A minibinder for a heavy-metal-associated domain protein from Halarchaeum

The target is a heavy-metal-associated domain-containing protein from Halarchaeum, possibly a single domain of it, with this sequence: MSYTSSRDDAAYERFELSVAGLEAAEESRVAQRVERAPGVREVRPDAAAGVVTLVAEGEVAVGDAEWILETAGYPVE

Its binding site is largely helical, with some neighbouring loop residues. The starting design is a 74-residue minibinder: SEDRDIVGYLRFFEDENGEHWAQLSVEREYEDGSEELLAEVLLPTEKVDTVEEYKEVREKLFEIFLEIKEEILQ

This is the structural model for those sequences.
């Protein structure tokens, strides 16, 4: 049995955060920092687009990611 | 730049006596990936049961973070 319930889908969602001032050289460090947020599974920064995409468990986890970005000097819009 | 080398992390926990805390860790991350703890703040809280309660504590600690960061960068 390899089928998983829709619970796995509901547990993780994709979020895109618009961030200010992200530079390409900073992408790896930003990902490492944001990945420390509880409930954040995957972080893909894109400085050229000015976004950080993440896979997270929900609104609280996204808020933790936003907190980390804001404290690191990347305002979230 | 040096203002982006400093980041804050939050942790909420219950201690052995059943008391609740919010912990702010202010860290500096160096180019080689190593980290240095610059400051730590432990704030006693009520049990945090809702998203709204969580956001209130976060806002308070964000203001404290900014004060600490300003002192470090001065």
């Amino acid at each position: 049995m390899s089928y998983t319930s829709s619970r796995d889908d509901a547990a993780y969602e994709r979020f895109e955060l618009s961030v200010a001032g992200l530079e390409a050289a900073e992408e790896s460090r930003v990902a490492q920092r944001v990945e420390r947020a509880p409930g954040v599974r995957e972080v893909r920064p894109d400085a050229a687009a000015g976004v950080v995409t993440l896979v997270a468990e929900g609104e609280v986890a996204v808020g933790d990611a936003e907190w980390i970005l804001e404290t690191a000097g990347y305002p979230v819009e | 730049s040096e203002d982006r080398d400093i980041v804050g992390y939050l942790r909420f926990f219950e201690d052995e006596n059943g008391e609740h805390w919010a912990q702010l860790s202010v860290e500096r991350e160096y180019e080689d990936g190593s980290e240095e703890l610059l400051a730590e703040v432990l704030l006693p809280t009520e049990k945090v049961d809702t998203v709204e309660e969580y956001k209130e504590v976060r806002e308070k600690l964000f203001e404290i973070f900014l004060e600490i960061k300003e002192e470090i960068l001065q």

Within the site, the target presents basic side chains at Arg29, Arg33 and Arg36, acidic ones including Glu26 and Asp64, and nonpolar surface at Val60, Trp67, Ile68 and Thr71. All structures here are predicted, and every binding outcome is computed from them rather than measured. Each mutant is made from, and compared with, the best design so far, called the baseline.

The first change, p.Glu29Asp, shortens a binder side chain that lies against target Arg33 and forms a salt bridge with it. Bearing this substitution, the binder is predicted to bind more strongly, and it becomes the baseline. Asp29 pairs with target Arg29 as well as Arg33, suggesting that the shorter acid sits better between them. Elsewhere, binder Arg58 trades a hydrogen bond to target Gly63 for a salt bridge with Asp64.

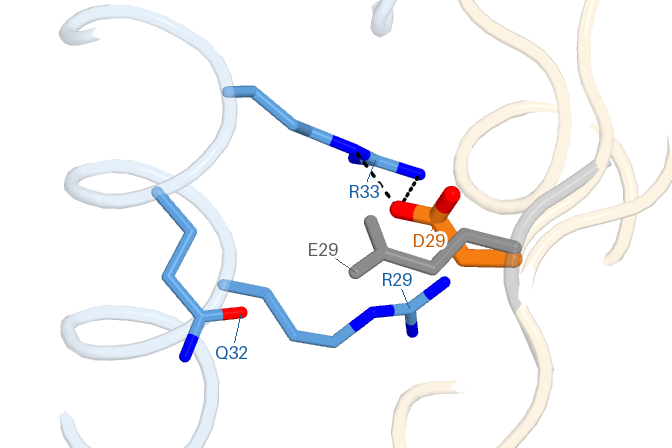
The p.Glu29Asp change beside target Arg29, Gln32 and Arg33, with the old side chain gray, the new one orange and target residues blue. These views use one predicted model apiece and draw its polar contacts as dashes; the discussion ignores those that don't recur across predictions.

The change p.Arg4Leu replaces a loop arginine that hydrogen-bonds to the target backbone at Gly21 and Gly73, pairs with Glu26 and contacts Tyr74 and Arg33. The prediction: likely a poorer binder than the baseline. Leu4 makes no lasting contact, presumably because a hydrocarbon side chain offers neither charge nor hydrogen-bond donors.

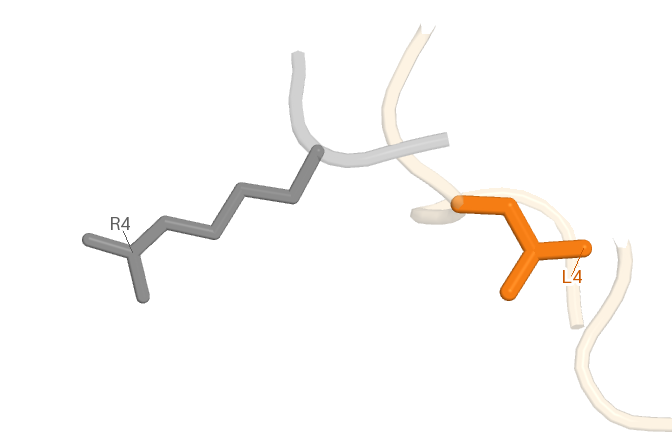
The p.Arg4Leu change, with the old binder laid onto the new pose and no target residue close enough to draw.

In the binder's helix, p.Tyr54Ile and p.Phe65Leu replace rings resting on target Val60 and Thr71, respectively. Once they are introduced, modelled binding weakens. Both contacts persist, and binder Lys69 gains a hydrogen bond to the backbone of target Thr71, so the contacts do not readily explain the loss.

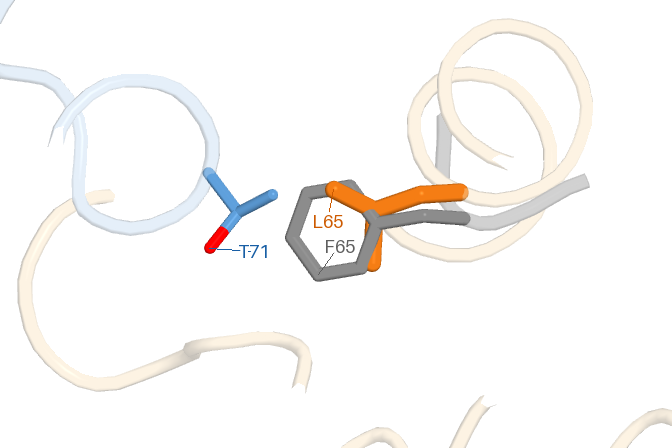
The p.Phe65Leu change beside target Thr71.

The next mutant combines p.Asp3Ile, p.Arg4Val and p.Leu10Ile. Binder Asp3 has no stable partner, Arg4 holds its polar network, and Leu10 lies on target Trp67. With these substitutions, the binder is expected to bind less strongly. Ile3 stays unengaged and Ile10 adds contact with target Asp64, but Val4 only grazes target Arg33, and binder Asp5 loses its salt bridge to target Arg29. Removal of the arginine is the likeliest cause, given the result with leucine there.

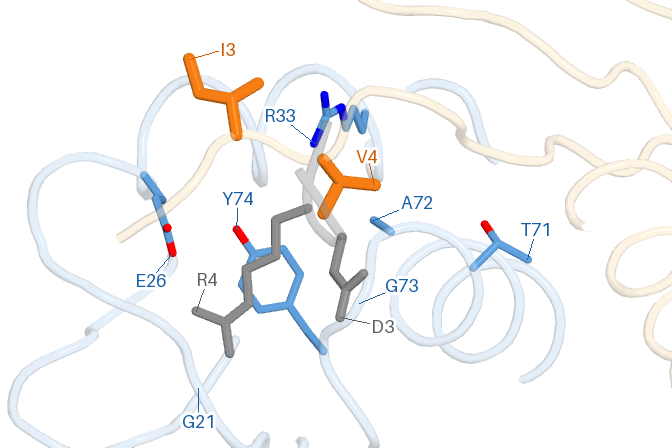
The p.Arg4Val and p.Asp3Ile changes, with target residues including Gly21, Glu26, Arg33 and Tyr74.

The changes p.Trp21Tyr, p.Asp29Glu and p.Val51Pro affect, in turn, a residue with no steady target contact, the partner of target Arg29 and Arg33, and a helix residue touching target Glu59. The computed result: likely on par with the baseline, which is retained. Tyr21 remains unengaged, Glu29 keeps a salt bridge only to target Arg33, and Pro51 adds contact with target Val60. Small gains and losses may cancel.

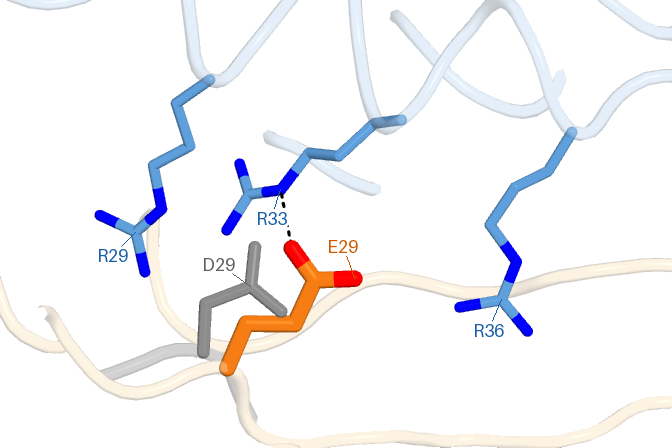
The p.Asp29Glu change among target Arg29, Arg33 and Arg36.

On the binder's strands, p.Leu10Val and p.Leu24Ala shrink a leucine that rests on target Trp67 and another that only brushes it. Once both are introduced, predicted binding tightens, and the pair is carried forward. Val10 touches target Asp64 and Trp67, and binder Ala24 and Phe65 now also lie against that tryptophan. The smaller side chains may let its bulky indole ring settle in, although neither change is tested alone.

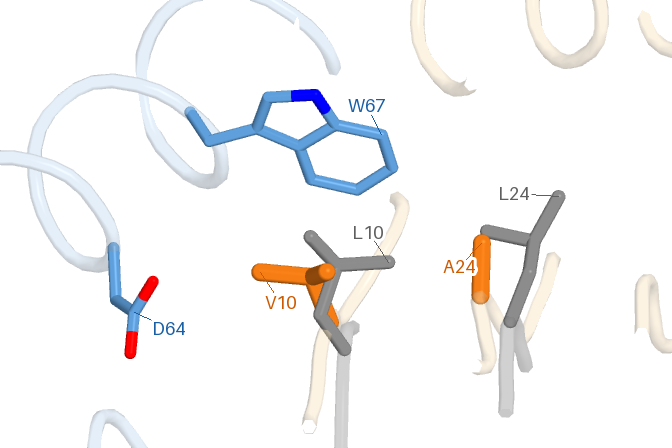
The p.Leu10Val and p.Leu24Ala changes beside target Asp64 and Trp67.

Next, p.Tyr30Phe alters a strand residue with no regular partner, while p.Leu61Ala trims a helix residue lying on target Trp67. Bearing both, the binder is predicted to bind far less strongly. No reliable bound arrangement emerges. A gap beside the tryptophan is a plausible cause, but an unconfirmed one.

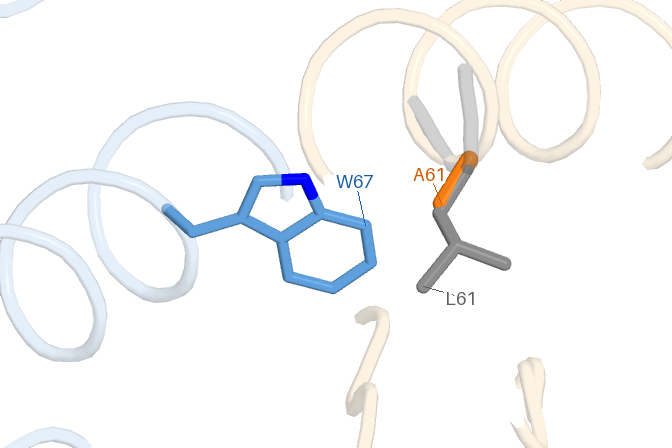
The p.Leu61Ala change with target Trp67.

The pair p.Tyr9Thr and p.Asp29Glu replaces a ring spread across target Arg33, Arg36 and Ile68 and lengthens the acid paired with target Arg29 and Arg33. The prediction: likely a much poorer binder than the baseline. Its position on the target is uncertain. Because earlier designs dock with Glu29, suspicion falls mainly on the loss of the tyrosine.

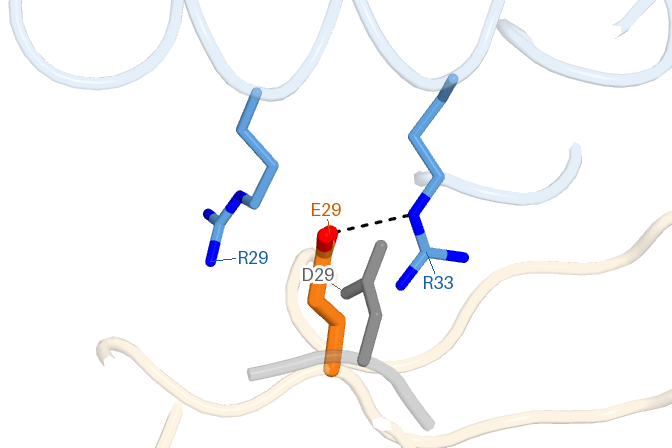
The p.Asp29Glu change with target Arg29 and Arg33.

Another mutant carries p.Asp5Leu, p.Glu35Lys and p.Arg58Pro. In the baseline, Asp5 skims target Arg29 and Arg33, Glu35 pairs with target Arg36, and Arg58 pairs with target Asp64 while contacting Val60, Gly63 and Trp67. Once these changes are made, modelled binding becomes far weaker, with no dependable placement. Lysine may repel the target's arginines and proline may disrupt the binder's helix, but their effects cannot be separated.

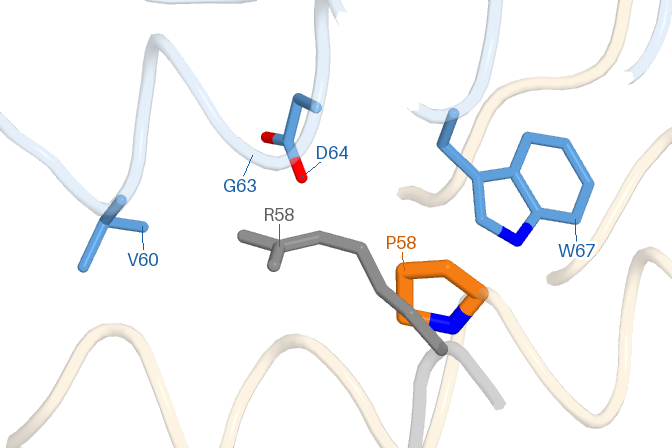
The p.Arg58Pro change laid onto the earlier design's pose, with target Val60, Gly63, Asp64 and Trp67.

The changes p.Val10Thr and p.Tyr54Leu replace a valine touching target Asp64 and Trp67 and a tyrosine touching target Val60. With them, the binder is expected to bind far less strongly. Thr10 hydrogen-bonds to target Asp64 and still meets Trp67, while Leu54 stays on Val60. Burying a hydroxyl may cost more than its hydrogen bond repays, or the ring at position 54 may be missed.

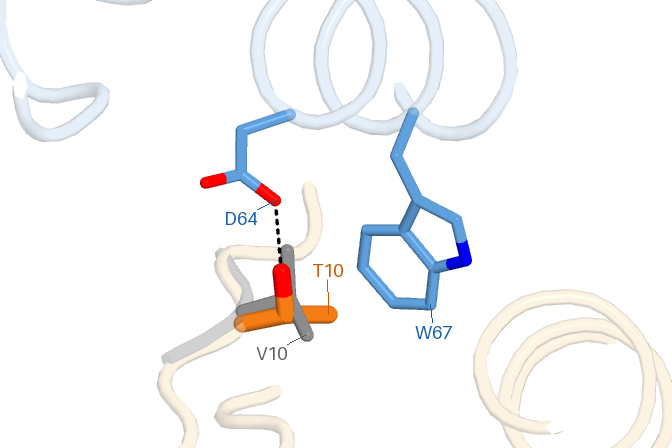
The p.Val10Thr change beside target Asp64 and Trp67.

Together, p.Glu27Tyr, p.Asp32Asn and p.Tyr54His alter an acid paired with target Arg36, an unengaged loop residue and the ring on target Val60. The computed result: likely a better binder than the baseline, so all three are kept. Tyr27 only grazes target Arg36, Asn32 stays free, and His54 holds the Val60 contact. Binder Arg58 regains its hydrogen bond to target Gly63, but with a salt bridge lost, the contacts give no clear account of the gain.

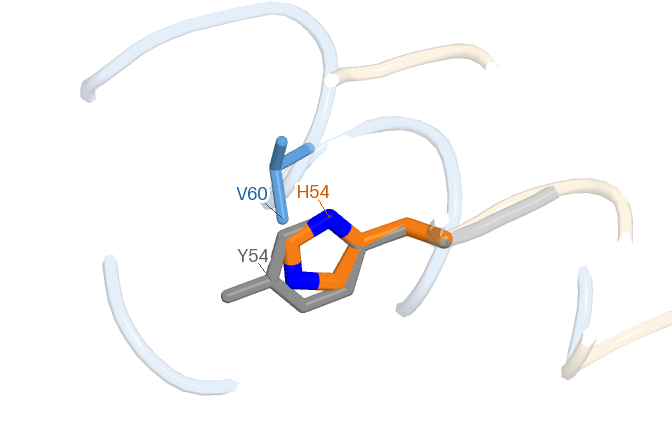
The p.Tyr54His change beside target Val60.

The changes p.Glu35Phe and p.Phe62His replace the remaining acid paired with target Arg36 and a ring covering target Trp67, Glu70 and Thr71. Once they are introduced, predicted binding is much weaker. Phe35 scarcely reaches Arg36, His62 retains only Trp67, and binder Tyr9 slips off target Arg33. Lost charge pairing and reduced packing probably both contribute.

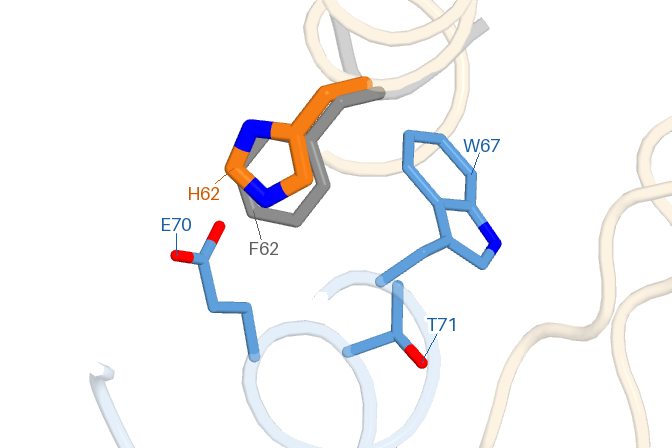
The p.Phe62His change with target Trp67, Glu70 and Thr71.

Alone, p.Leu61Phe enlarges a helix residue resting on target Trp67. Bearing this substitution, the binder is predicted to bind far less strongly. Phe61 still touches the tryptophan, but binder Ala24 no longer does, and binder Val10 and Tyr9 lose target Asp64 and Arg33, respectively. The larger ring appears to wedge the surfaces apart.

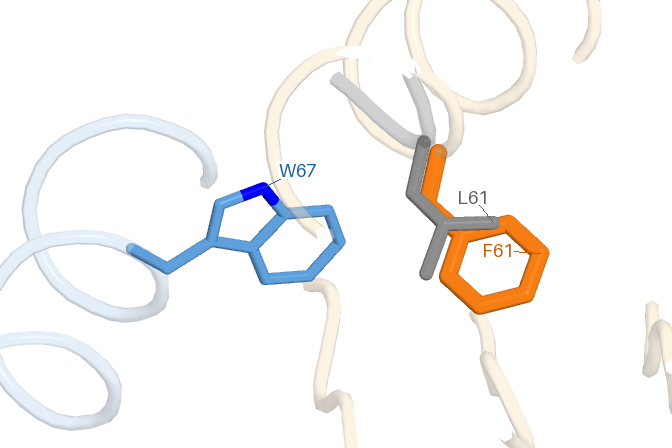
The p.Leu61Phe change beside target Trp67.

Further along the helix, p.Phe62Leu and p.Phe65Met replace rings that both touch target Trp67 and Thr71, the first also reaching Glu70. The prediction: likely a far poorer binder than the baseline. Both new side chains keep Trp67 but lose Thr71, although binder Lys69 now bonds to its backbone. Broad aromatic faces seem to cover this part of the target helix better.

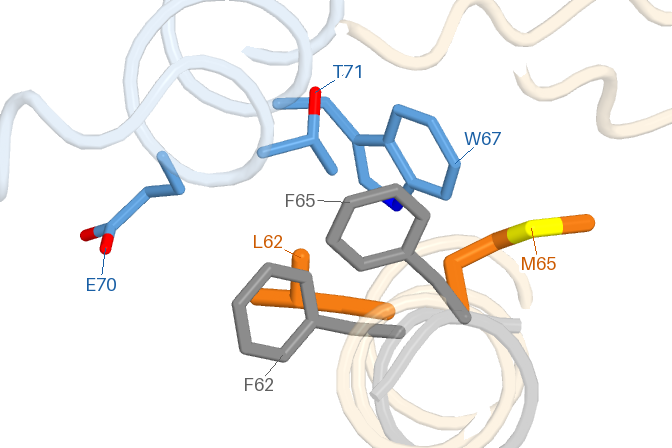
The p.Phe62Leu and p.Phe65Met changes with target Trp67, Glu70 and Thr71.

The change p.Tyr30Met affects a strand residue that now lightly brushes target Arg29. Once it is introduced, modelled binding weakens. Met30 has no stable target contact, and a backbone hydrogen bond to target Arg29 passes from binder Asp29 to Arg4. These small shifts leave the cause unclear.

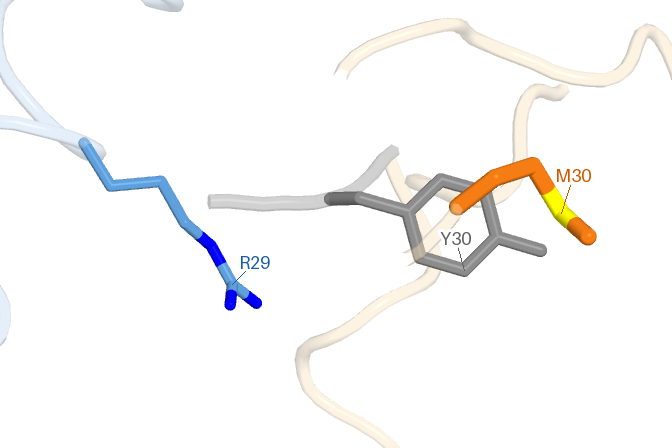
The p.Tyr30Met change near target Arg29.

The pair p.Glu35Gln and p.Phe65Glu neutralizes the partner of target Arg36 and puts an acid in place of a ring on target Trp67 and Thr71. With both, the binder is expected to bind far less strongly, and no trustworthy complex is obtained. Removing a salt bridge and placing charge against nonpolar surface could each be costly.

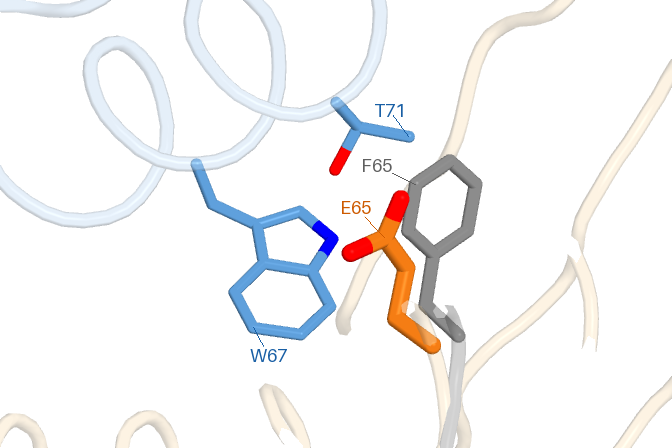
The p.Phe65Glu change with target Trp67 and Thr71.

By itself, p.Asp29Ser removes the carboxylate paired with target Arg29 and Arg33. The computed result: likely a much poorer binder than the baseline. Ser29 makes only a hydrogen bond to Arg33, which suggests that a neutral polar group cannot stand in for negative charge here.

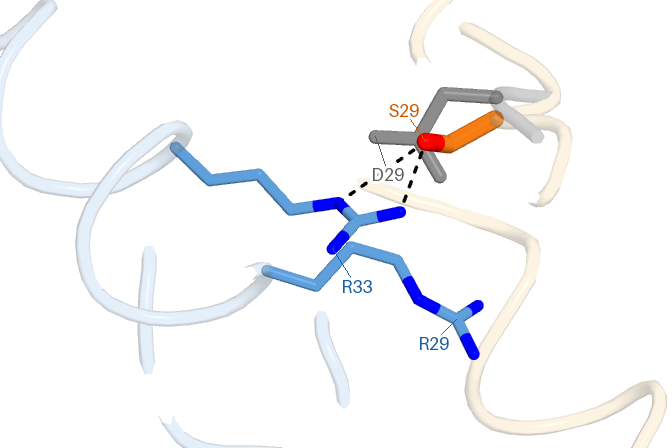
The p.Asp29Ser change beside target Arg29 and Arg33.

The change p.Tyr9Glu exchanges the ring lying on target Arg33, Arg36 and Ile68 for an acid. Once it is introduced, predicted binding becomes weaker. Glu9 forms salt bridges with both arginines but gives up Ile68, and binder Asp5 loses its pairing with target Arg29. The new charge pairs apparently fail to replace the ring's packing.

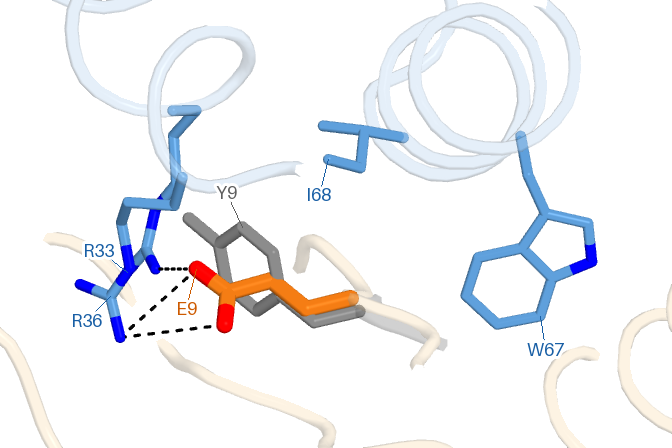
The p.Tyr9Glu change with target Arg33, Arg36, Trp67 and Ile68.

The best design carries p.Leu10Val, p.Leu24Ala, p.Glu27Tyr, p.Glu29Asp, p.Asp32Asn and p.Tyr54His. It is predicted to bind far better than the starting design, through a confidently modelled interface. Its sequence is: SEDRDIVGYVRFFEDENGEHWAQASVYRDYENGSEELLAEVLLPTEKVDTVEEHKEVREKLFEIFLEIKEEILQ

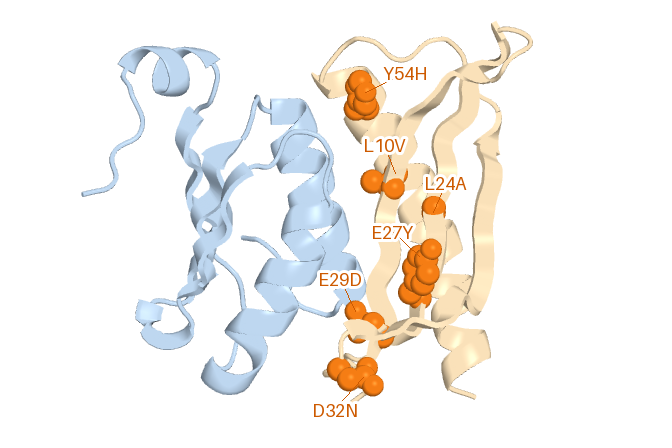
The final complex, with the target pale blue, the binder pale orange and side chains that differ from the start as orange spheres.

The predictions favor a binder that fits a nonpolar cradle closely around target Trp67. This means small side chains at binder positions 10 and 24 (valine and alanine, tested together), leucine at 61, and phenylalanines at 62 and 65 that extend to target Thr71. Extra bulk at 61 is strongly disfavored, as are the combined mutants that shrink it or bring polar groups into the cradle.

Around that core, the predictions favor well-placed charges: binder Arg4 for target Glu26 and the nearby loop backbone, Arg58 for target Asp64, aspartate at 29 for target Arg29 and Arg33, and Glu35 for target Arg36. The evidence for positions 35 and 58 comes only from combined changes, as does the hint that position 54 prefers a ring. Hydrophobic replacements for binder Arg4, serine at 29 and methionine at 30 are best avoided. Added salt bridges are not always a gain, since at binder position 9 a tyrosine spanning the target's arginines and Ile68 is predicted to serve better than an acid.